# A nanobody against the strands of PqqD

A tyrosine, with a broad ring for packing and a hydroxyl for hydrogen bonding, is the most distinctive residue at this site on coenzyme PQQ synthesis protein D (PqqD) from Cyanobacteriota. Around it, strands and short loops mix valines and leucines with serines and acidic side chains.

Target sequence: MSLTTTISTNTTVVATPEQVSSDLAGESVILNLKTGMYFGLNEVGASIWNLLQQPRSVKDICDQILDQYEVESDQCEQDVLRLLNELVESDLIEIKDVATA

Starting nanobody (VHH): QVQLVESGGGLVQAGGSLRLSCVVSGSISSVNITGWYRQAPGKQRELVAAINVAGEAYYVDSVKGRFTISKDNAKKTVYLQMNSLKPEDTADYFCNLPEYSGVERQVWGQGTQVTVSS

A model of the two together, with the target as the first chain:
Amino acid sequence: MSLTTTISTNTTVVATPEQVSSDLAGESVILNLKTGMYFGLNEVGASIWNLLQQPRSVKDICDQILDQYEVESDQCEQDVLRLLNELVESDLIEIKDVATA
Amino acid sequence: QVQLVESGGGLVQAGGSLRLSCVVSGSISSVNITGWYRQAPGKQRELVAAINVAGEAYYVDSVKGRFTISKDNAKKTVYLQMNSLKPEDTADYFCNLPEYSGVERQVWGQGTQVTVSS
Repeated sequence: MSLTTTISTNTTVVATPEQVSSDLAGESVILNLKTGMYFGLNEVGASIWNLLQQPRSVKDICDQILDQYEVESDQCEQDVLRLLNELVESDLIEIKDVATA
Repeated sequence: QVQLVESGGGLVQAGGSLRLSCVVSGSISSVNITGWYRQAPGKQRELVAAINVAGEAYYVDSVKGRFTISKDNAKKTVYLQMNSLKPEDTADYFCNLPEYSGVERQVWGQGTQVTVSS
């Protein structure tokens, strides 16, 4: 059972430097400068993206989103992980070394 | 229901200039980040220049100092001024903008051909 690296609550992620983003009408758009592909973010997604301008663990992201928004803990984790996986697939974030346990 | 129409391409001698236009129409109130892309025969489409909402421009190294991207929000038009053209700039040129919300497809125009002869 070889495990493909997956994003978990212990995973640390950060935005890649090779992108540009801007806000329009309360939503954010990111352009990946390497691929030329766009990625759109709603308000909550934009908040997550702002946290990713520095390395953050998934747990830290979830804790901060729960502090700012009235959502259930399990739903927040699911939504954060879904967005982060999409950002990885778009080459917009980097996975830092997972802390070895 | 957003459409992009590129124009301004043509045949030009090396060292010459062309100005490309990308007119955005349809159900859109303003233009966010927009990119110009090009595709030479047998090559993959590549980003050439991009401009964000604030008017900040980004260029690939091969066109820095020769190309200028700009926009006119009132006309919903994005421009690419191409100076000091070289034969290796020969390509189909496309503009592109994001479709709104979530994991969206990009909106592409039909392209405009630029041919630079030596």

Each round altered the running best, initially this nanobody, for which no binding pose could be assigned with confidence. All structures and outcomes here were predicted by computation, and none was checked by experiment. Residues are numbered sequentially along each chain, without an antibody numbering scheme.

## Round 1: p.Asn32Phe

The change p.Asn32Phe, in the binder's CDR1, was predicted to be neutral. Trading a small amide for an aromatic ring left the pose uncertain, and the starting design was kept.

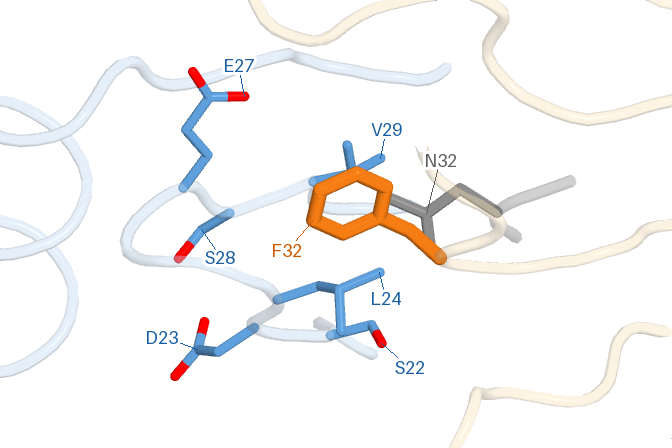
The p.Asn32Phe change, with the old side chain in gray, the new one in orange, and target residues including Ser22, Leu24 and Val29 in blue. Each close-up shows one of several predicted models, with close polar atoms joined by dashes; only those that persist from model to model count as bonds in the text.

## Round 2: p.Ile33Ser and p.Tyr58Val

Together, p.Ile33Ser in CDR1 and p.Tyr58Val in CDR2 ranked lower than the running best. Both shrank a side chain, but without a reliable pose the decline could not be traced to either.

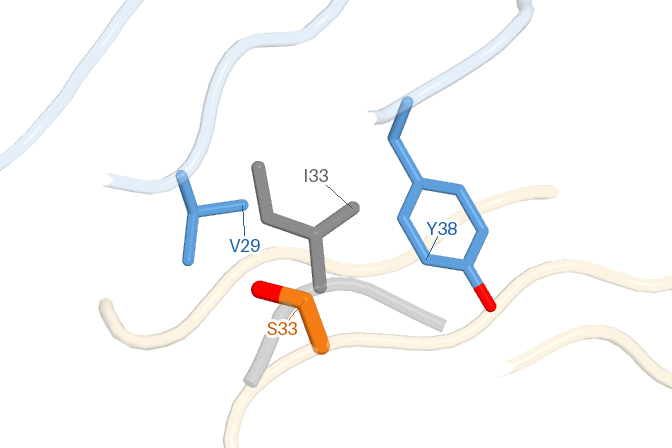
The p.Ile33Ser change near target Val29 and Tyr38, with the old binder laid onto the new pose.

## Round 3: p.Asn32Tyr and p.Gln106Glu

Pairing p.Asn32Tyr in CDR1 with p.Gln106Glu in CDR3 left the ranking about where it was. The added ring and negative charge did not settle the binder's placement.

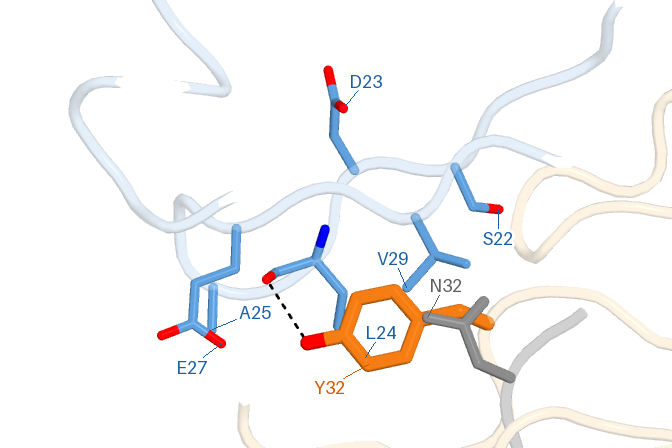
The p.Asn32Tyr change with target Ser22, Asp23, Leu24, Ala25, Glu27 and Val29.

## Round 4: p.Ile33Asp

In CDR1, p.Ile33Asp had essentially no predicted effect. Replacing hydrocarbon with a carboxylate is chemically drastic, but neither design had a dependable pose, so there may have been little packing to lose.

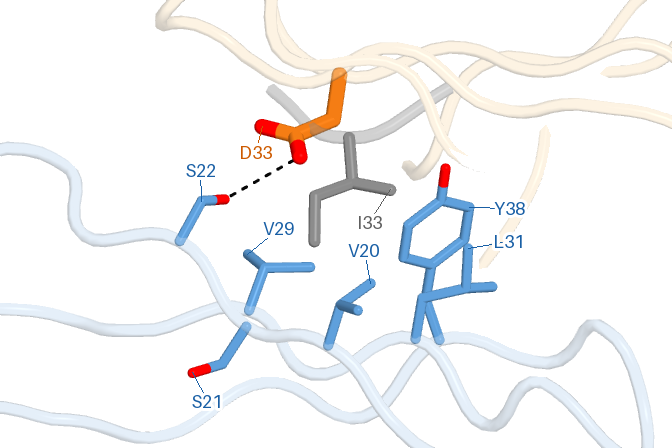
The p.Ile33Asp change amid target residues including Val20, Val29, Leu31 and Tyr38.

## Round 5: p.Gly35Ile

The predicted effect of p.Gly35Ile, at the end of CDR1, was negative. A branched side chain in place of glycine might have crowded its neighbours, although the pose remained too uncertain to show this.

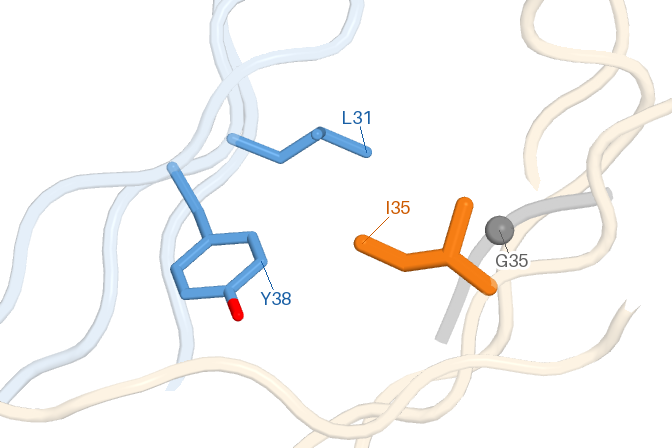
The p.Gly35Ile change with target Leu31 and Tyr38.

## Round 6: p.Leu97Phe

With p.Leu97Phe in CDR3, the design ranked about level with the running best. The larger hydrophobic side chain brought no well-defined interface.

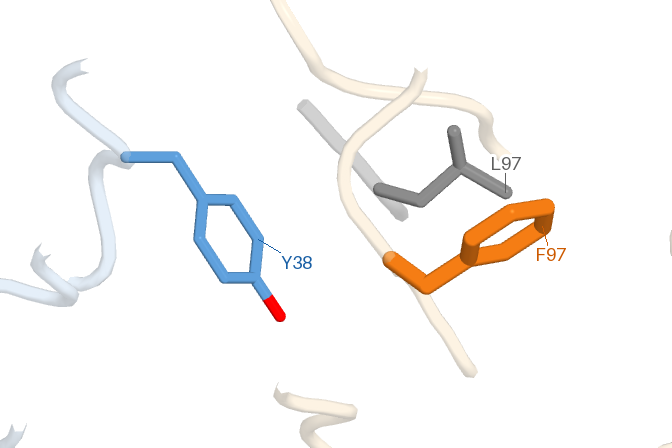
The p.Leu97Phe change with target Tyr38.

## Round 7: p.Thr34Met

The CDR1 change p.Thr34Met was predicted to be neutral. Methionine offered more reach and flexibility than threonine, yet the binder's placement stayed unresolved.

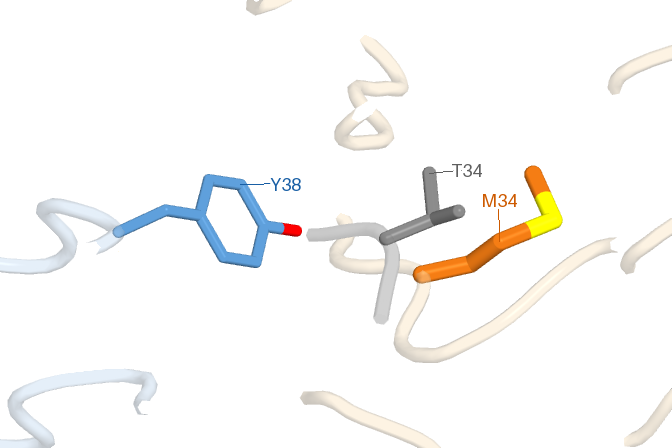
The p.Thr34Met change with target Tyr38.

## Round 8: p.Asn52Ile

In CDR2, p.Asn52Ile was predicted to be deleterious. It removed an amide capable of hydrogen bonding, but there were no trustworthy contacts to explain the result. The starting design remained the running best.

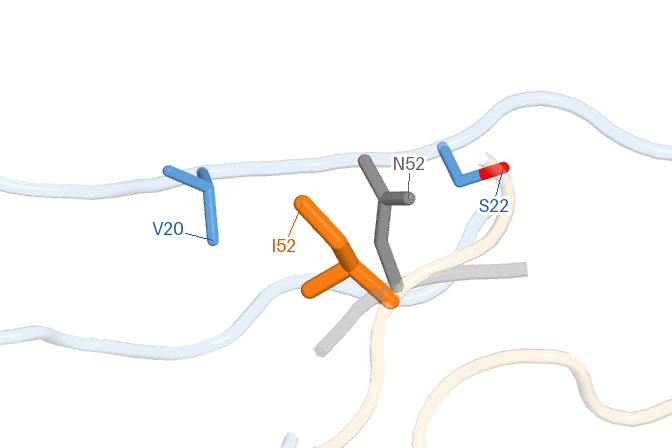
The p.Asn52Ile change with target Val20 and Ser22.

## Round 9: p.Ile33Phe

The design carrying p.Ile33Phe in CDR1 ranked higher and became the running best. A credible pose appeared for the first time, with binder Phe33 resting against target Val20, Ser21, Ser22, Val29, Leu31 and Tyr38.

The two valines, the leucine and the tyrosine formed a largely nonpolar patch across the strands. A flat, rigid ring probably covered it in a way that the smaller, branched isoleucine could not.

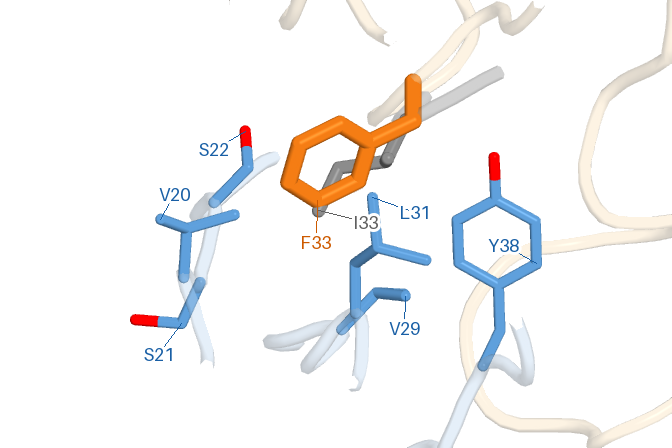
The p.Ile33Phe change with target Val20, Ser21, Ser22, Val29, Leu31 and Tyr38.

## Round 10: p.Phe33Leu

At the same position, p.Phe33Leu had a negative predicted effect. The defined pose disappeared along with the ring. Since neither leucine nor isoleucine supported it, the patch seemed to select for size and shape as well as hydrophobicity.

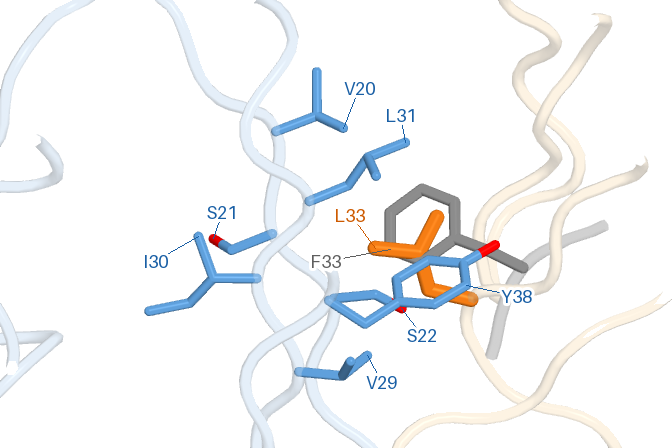
The p.Phe33Leu change amid target residues including Val20, Val29, Leu31 and Tyr38.

## Round 11: p.Asn52Leu

The CDR2 change p.Asn52Leu ranked far lower. Binder Asn52 had only grazed target Ser22, yet leucine left the pose in doubt. So slight a contact did not explain the loss, although this result and the earlier isoleucine suggested that the position suited a small polar residue.

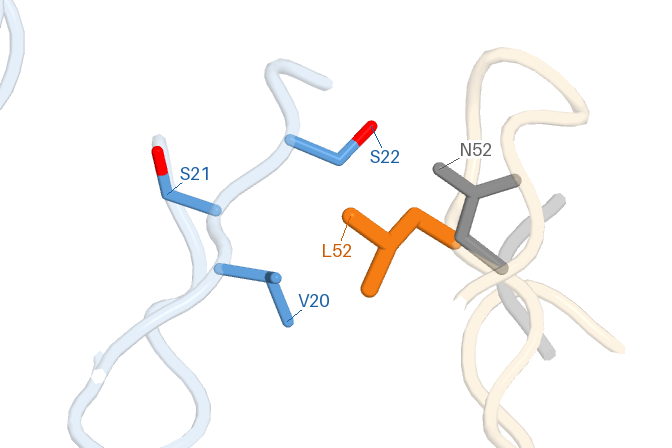
The p.Asn52Leu change with target Val20, Ser21 and Ser22.

## Round 12: p.Pro98Ala

In CDR3, p.Pro98Ala was predicted to be strongly beneficial and was carried forward. Alanine lay against target Tyr38, as proline had, and the differences arose elsewhere. Binder Leu47 gained contact with target Leu31, and binder Tyr100 with target Asn42, while binder Gln106 lost its hydrogen bond to the backbone of target Gly36.

Proline restricts backbone geometry, so its removal may have let the loop, and the binder with it, seat more comfortably.

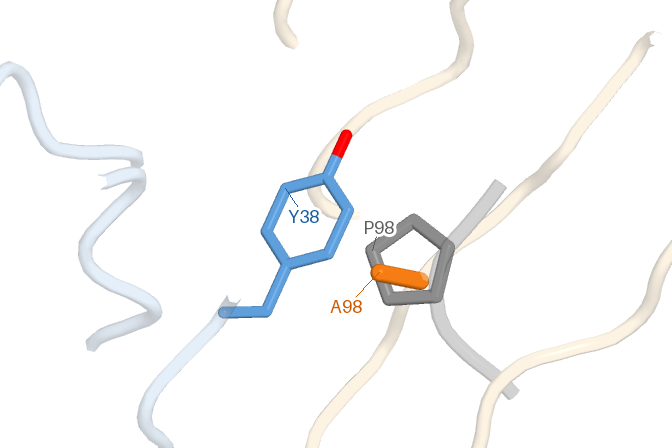
The p.Pro98Ala change with target Tyr38.

## Round 13: p.Ser30Arg

The predicted effect of p.Ser30Arg in CDR1 was negligible, and serine stayed. Arginine only brushed target Leu24, against which serine had packed, while binder Glu104 gained contact with target Tyr38. These shifts may have offset each other.

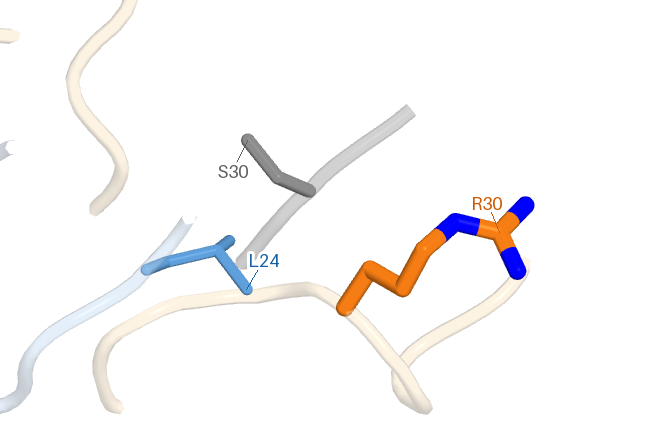
The p.Ser30Arg change with target Leu24.

## Round 14: p.Val53Leu and p.Tyr58Val

The CDR2 pair p.Val53Leu and p.Tyr58Val was predicted to be neutral and was set aside. Binder Leu53 reached target Leu24, whereas valine had skimmed Ser22 and Asp23. Binder Val58 kept the contact with target Val20 and added Leu33. Extra hydrophobic contacts thus did not guarantee a higher rank.

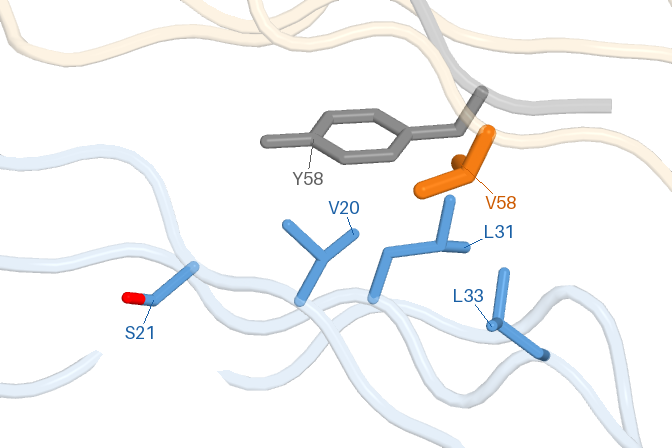
The p.Tyr58Val change with target Val20, Ser21, Leu31 and Leu33.

## Round 15: p.Ala50Tyr

The change p.Ala50Tyr in CDR2 was predicted to be severely deleterious. Alanine had lightly touched target Leu31 and Tyr38, and with tyrosine the binder could no longer be placed reliably. The space there was probably too tight for a ring.

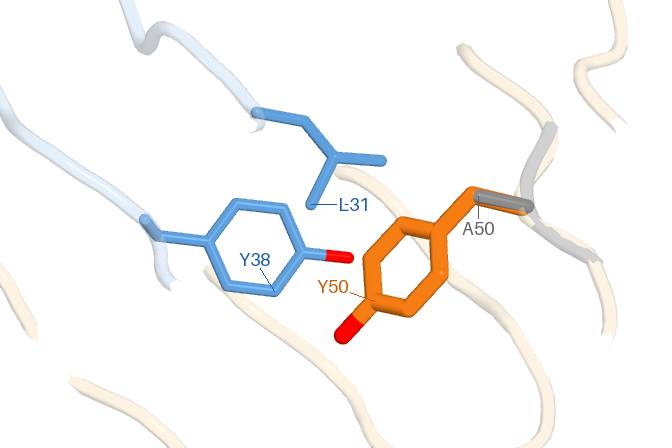
The p.Ala50Tyr change near target Leu31 and Tyr38, with the variant laid onto the earlier design's pose.

## Round 16: p.Phe33Tyr

With p.Phe33Tyr in CDR1, the design ranked far lower. One added hydroxyl was enough to unsettle the pose. In phenylalanine's place among target Val20, Val29, Leu31 and Tyr38, that group plausibly lacked either room or a hydrogen-bonding partner.

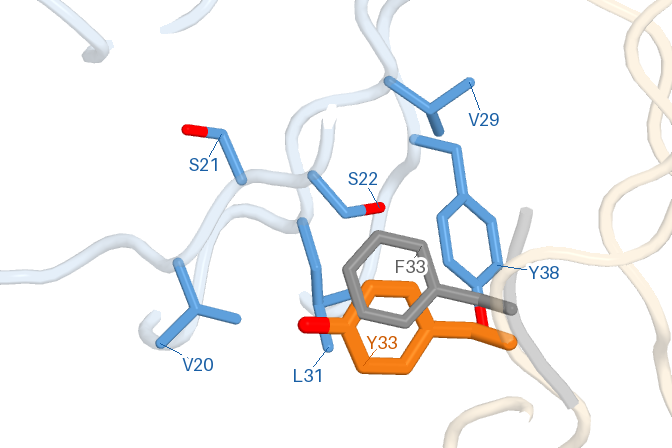
The p.Phe33Tyr change amid target residues including Val20, Val29, Leu31 and Tyr38.

## Round 17: p.Asn32Phe

Made again, now alongside binder Phe33 and Ala98, p.Asn32Phe had a positive predicted effect and joined the running best. The asparagine's hydrogen bond to the backbone of target Ser22 was lost, but the binder's own backbone bond to Ser22 survived. Packing spread from target Val29 to include Ser22, Asp23, Leu24, Glu27 and Ser28.

Target Ser22 also gained packing from binder Asn52 and a hydrogen bond from the backbone of binder Val53, while binder Tyr100 exchanged target Asn42 for Val29. The same change had been neutral in round 1, suggesting that this ring helped only once the binder was seated.

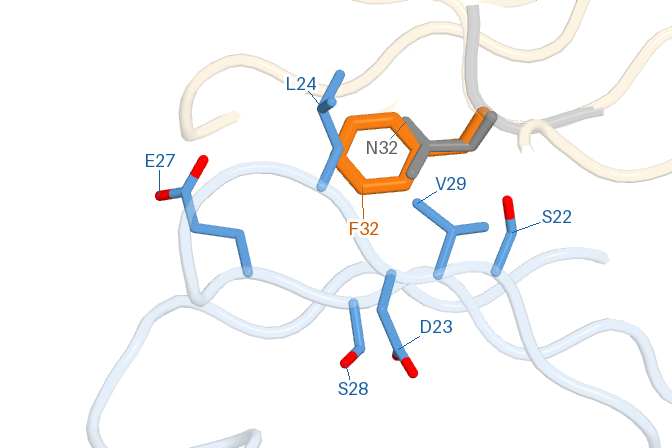
The p.Asn32Phe change with target Ser22, Asp23, Leu24, Glu27, Ser28 and Val29.

## Round 18: p.Phe32Glu and p.Phe33Met

Combining p.Phe32Glu and p.Phe33Met in CDR1 was predicted to be deleterious. Binder Glu32 kept only the backbone hydrogen bond to target Ser22. Binder Met33 held most of the old patch but lost target Val29, as did binder Tyr100. New contacts from binder Val31 to target Ser22, Asp23 and Leu24 did not compensate.

Reduced packing, or a carboxylate near target Asp23 and Glu27, could have been responsible, but neither change was tried alone.

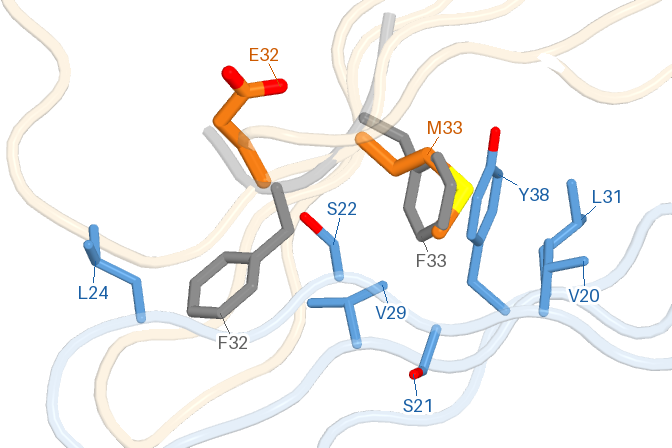
The p.Phe32Glu and p.Phe33Met changes amid target residues including Ser22, Leu24, Val29 and Tyr38.

## Round 19: p.Ser30Arg and p.Glu104Leu

Together, p.Ser30Arg in CDR1 and p.Glu104Leu in CDR3 ranked higher, and both were kept. Serine had by now only grazed target Leu24, whereas arginine lay against it and formed a salt bridge with target Glu27. Binder Glu104 had contacted target Phe39 and Gly40, hydrogen bonding to the latter's backbone. Leucine instead met the nonpolar surfaces of target Val29 and Tyr38, and binder Tyr100 regained target Asn42.

Both charge pairing and hydrophobic burial may have contributed. Arginine alone had been neutral, but in a design lacking Phe32, so the credit could not be divided.

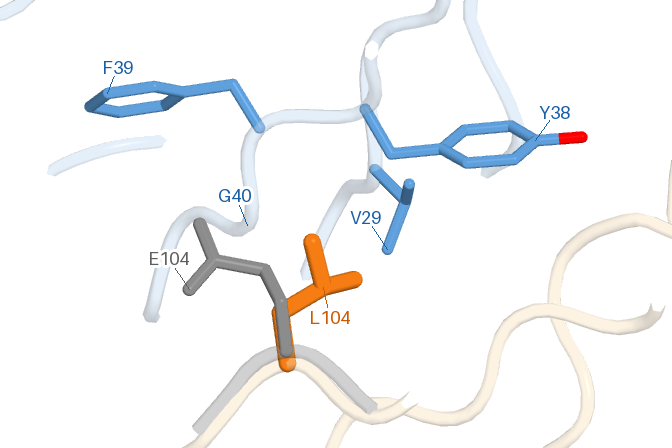
The p.Glu104Leu change with target Val29, Tyr38, Phe39 and Gly40.

## What the target wants from a binder

The best design came from round 19 and ranked far higher than the start, with a confidently predicted interface. It carried p.Ser30Arg, p.Asn32Phe, p.Ile33Phe, p.Pro98Ala and p.Glu104Leu.

Final nanobody: QVQLVESGGGLVQAGGSLRLSCVVSGSISRVFFTGWYRQAPGKQRELVAAINVAGEAYYVDSVKGRFTISKDNAKKTVYLQMNSLKPEDTADYFCNLAEYSGVLRQVWGQGTQVTVSS

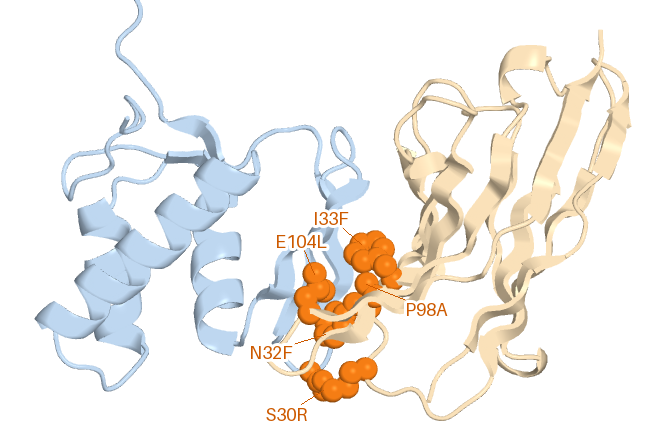
The final complex, with the target in pale blue, the binder in pale orange, and side chains that differ from the start as orange spheres.

The predictions favored two adjacent phenylalanines in CDR1. Binder Phe33 covered the patch formed by target Val20, Val29, Leu31 and Tyr38, while Phe32 spanned target Ser22 to Leu24 and Glu27 to Val29. In CDR3, they favored alanine over proline at position 98, against target Tyr38. As a pair, they also favored a positive Arg30 beside target Glu27 and a hydrophobic Leu104 over target Val29 and Tyr38.

Unchanged residues completed the modelled interface. Binder Tyr37, Asn52 and Tyr100 hydrogen bonded to the target backbone at Gly36, Ser21 and Asn42, respectively, and the backbone of binder Val53 bonded to target Ser22. Binder Leu47, Tyr58 and Gln106 added packing.

The predictions disfavored bulk at binder positions 35 and 50, branched hydrocarbons at 52, leucine or tyrosine in place of Phe33, and glutamate at 32 combined with methionine at 33. Overall, they favored nonpolar rings on the target's strands, small residues close by, and polar side chains where the target's backbone offered hydrogen bonds.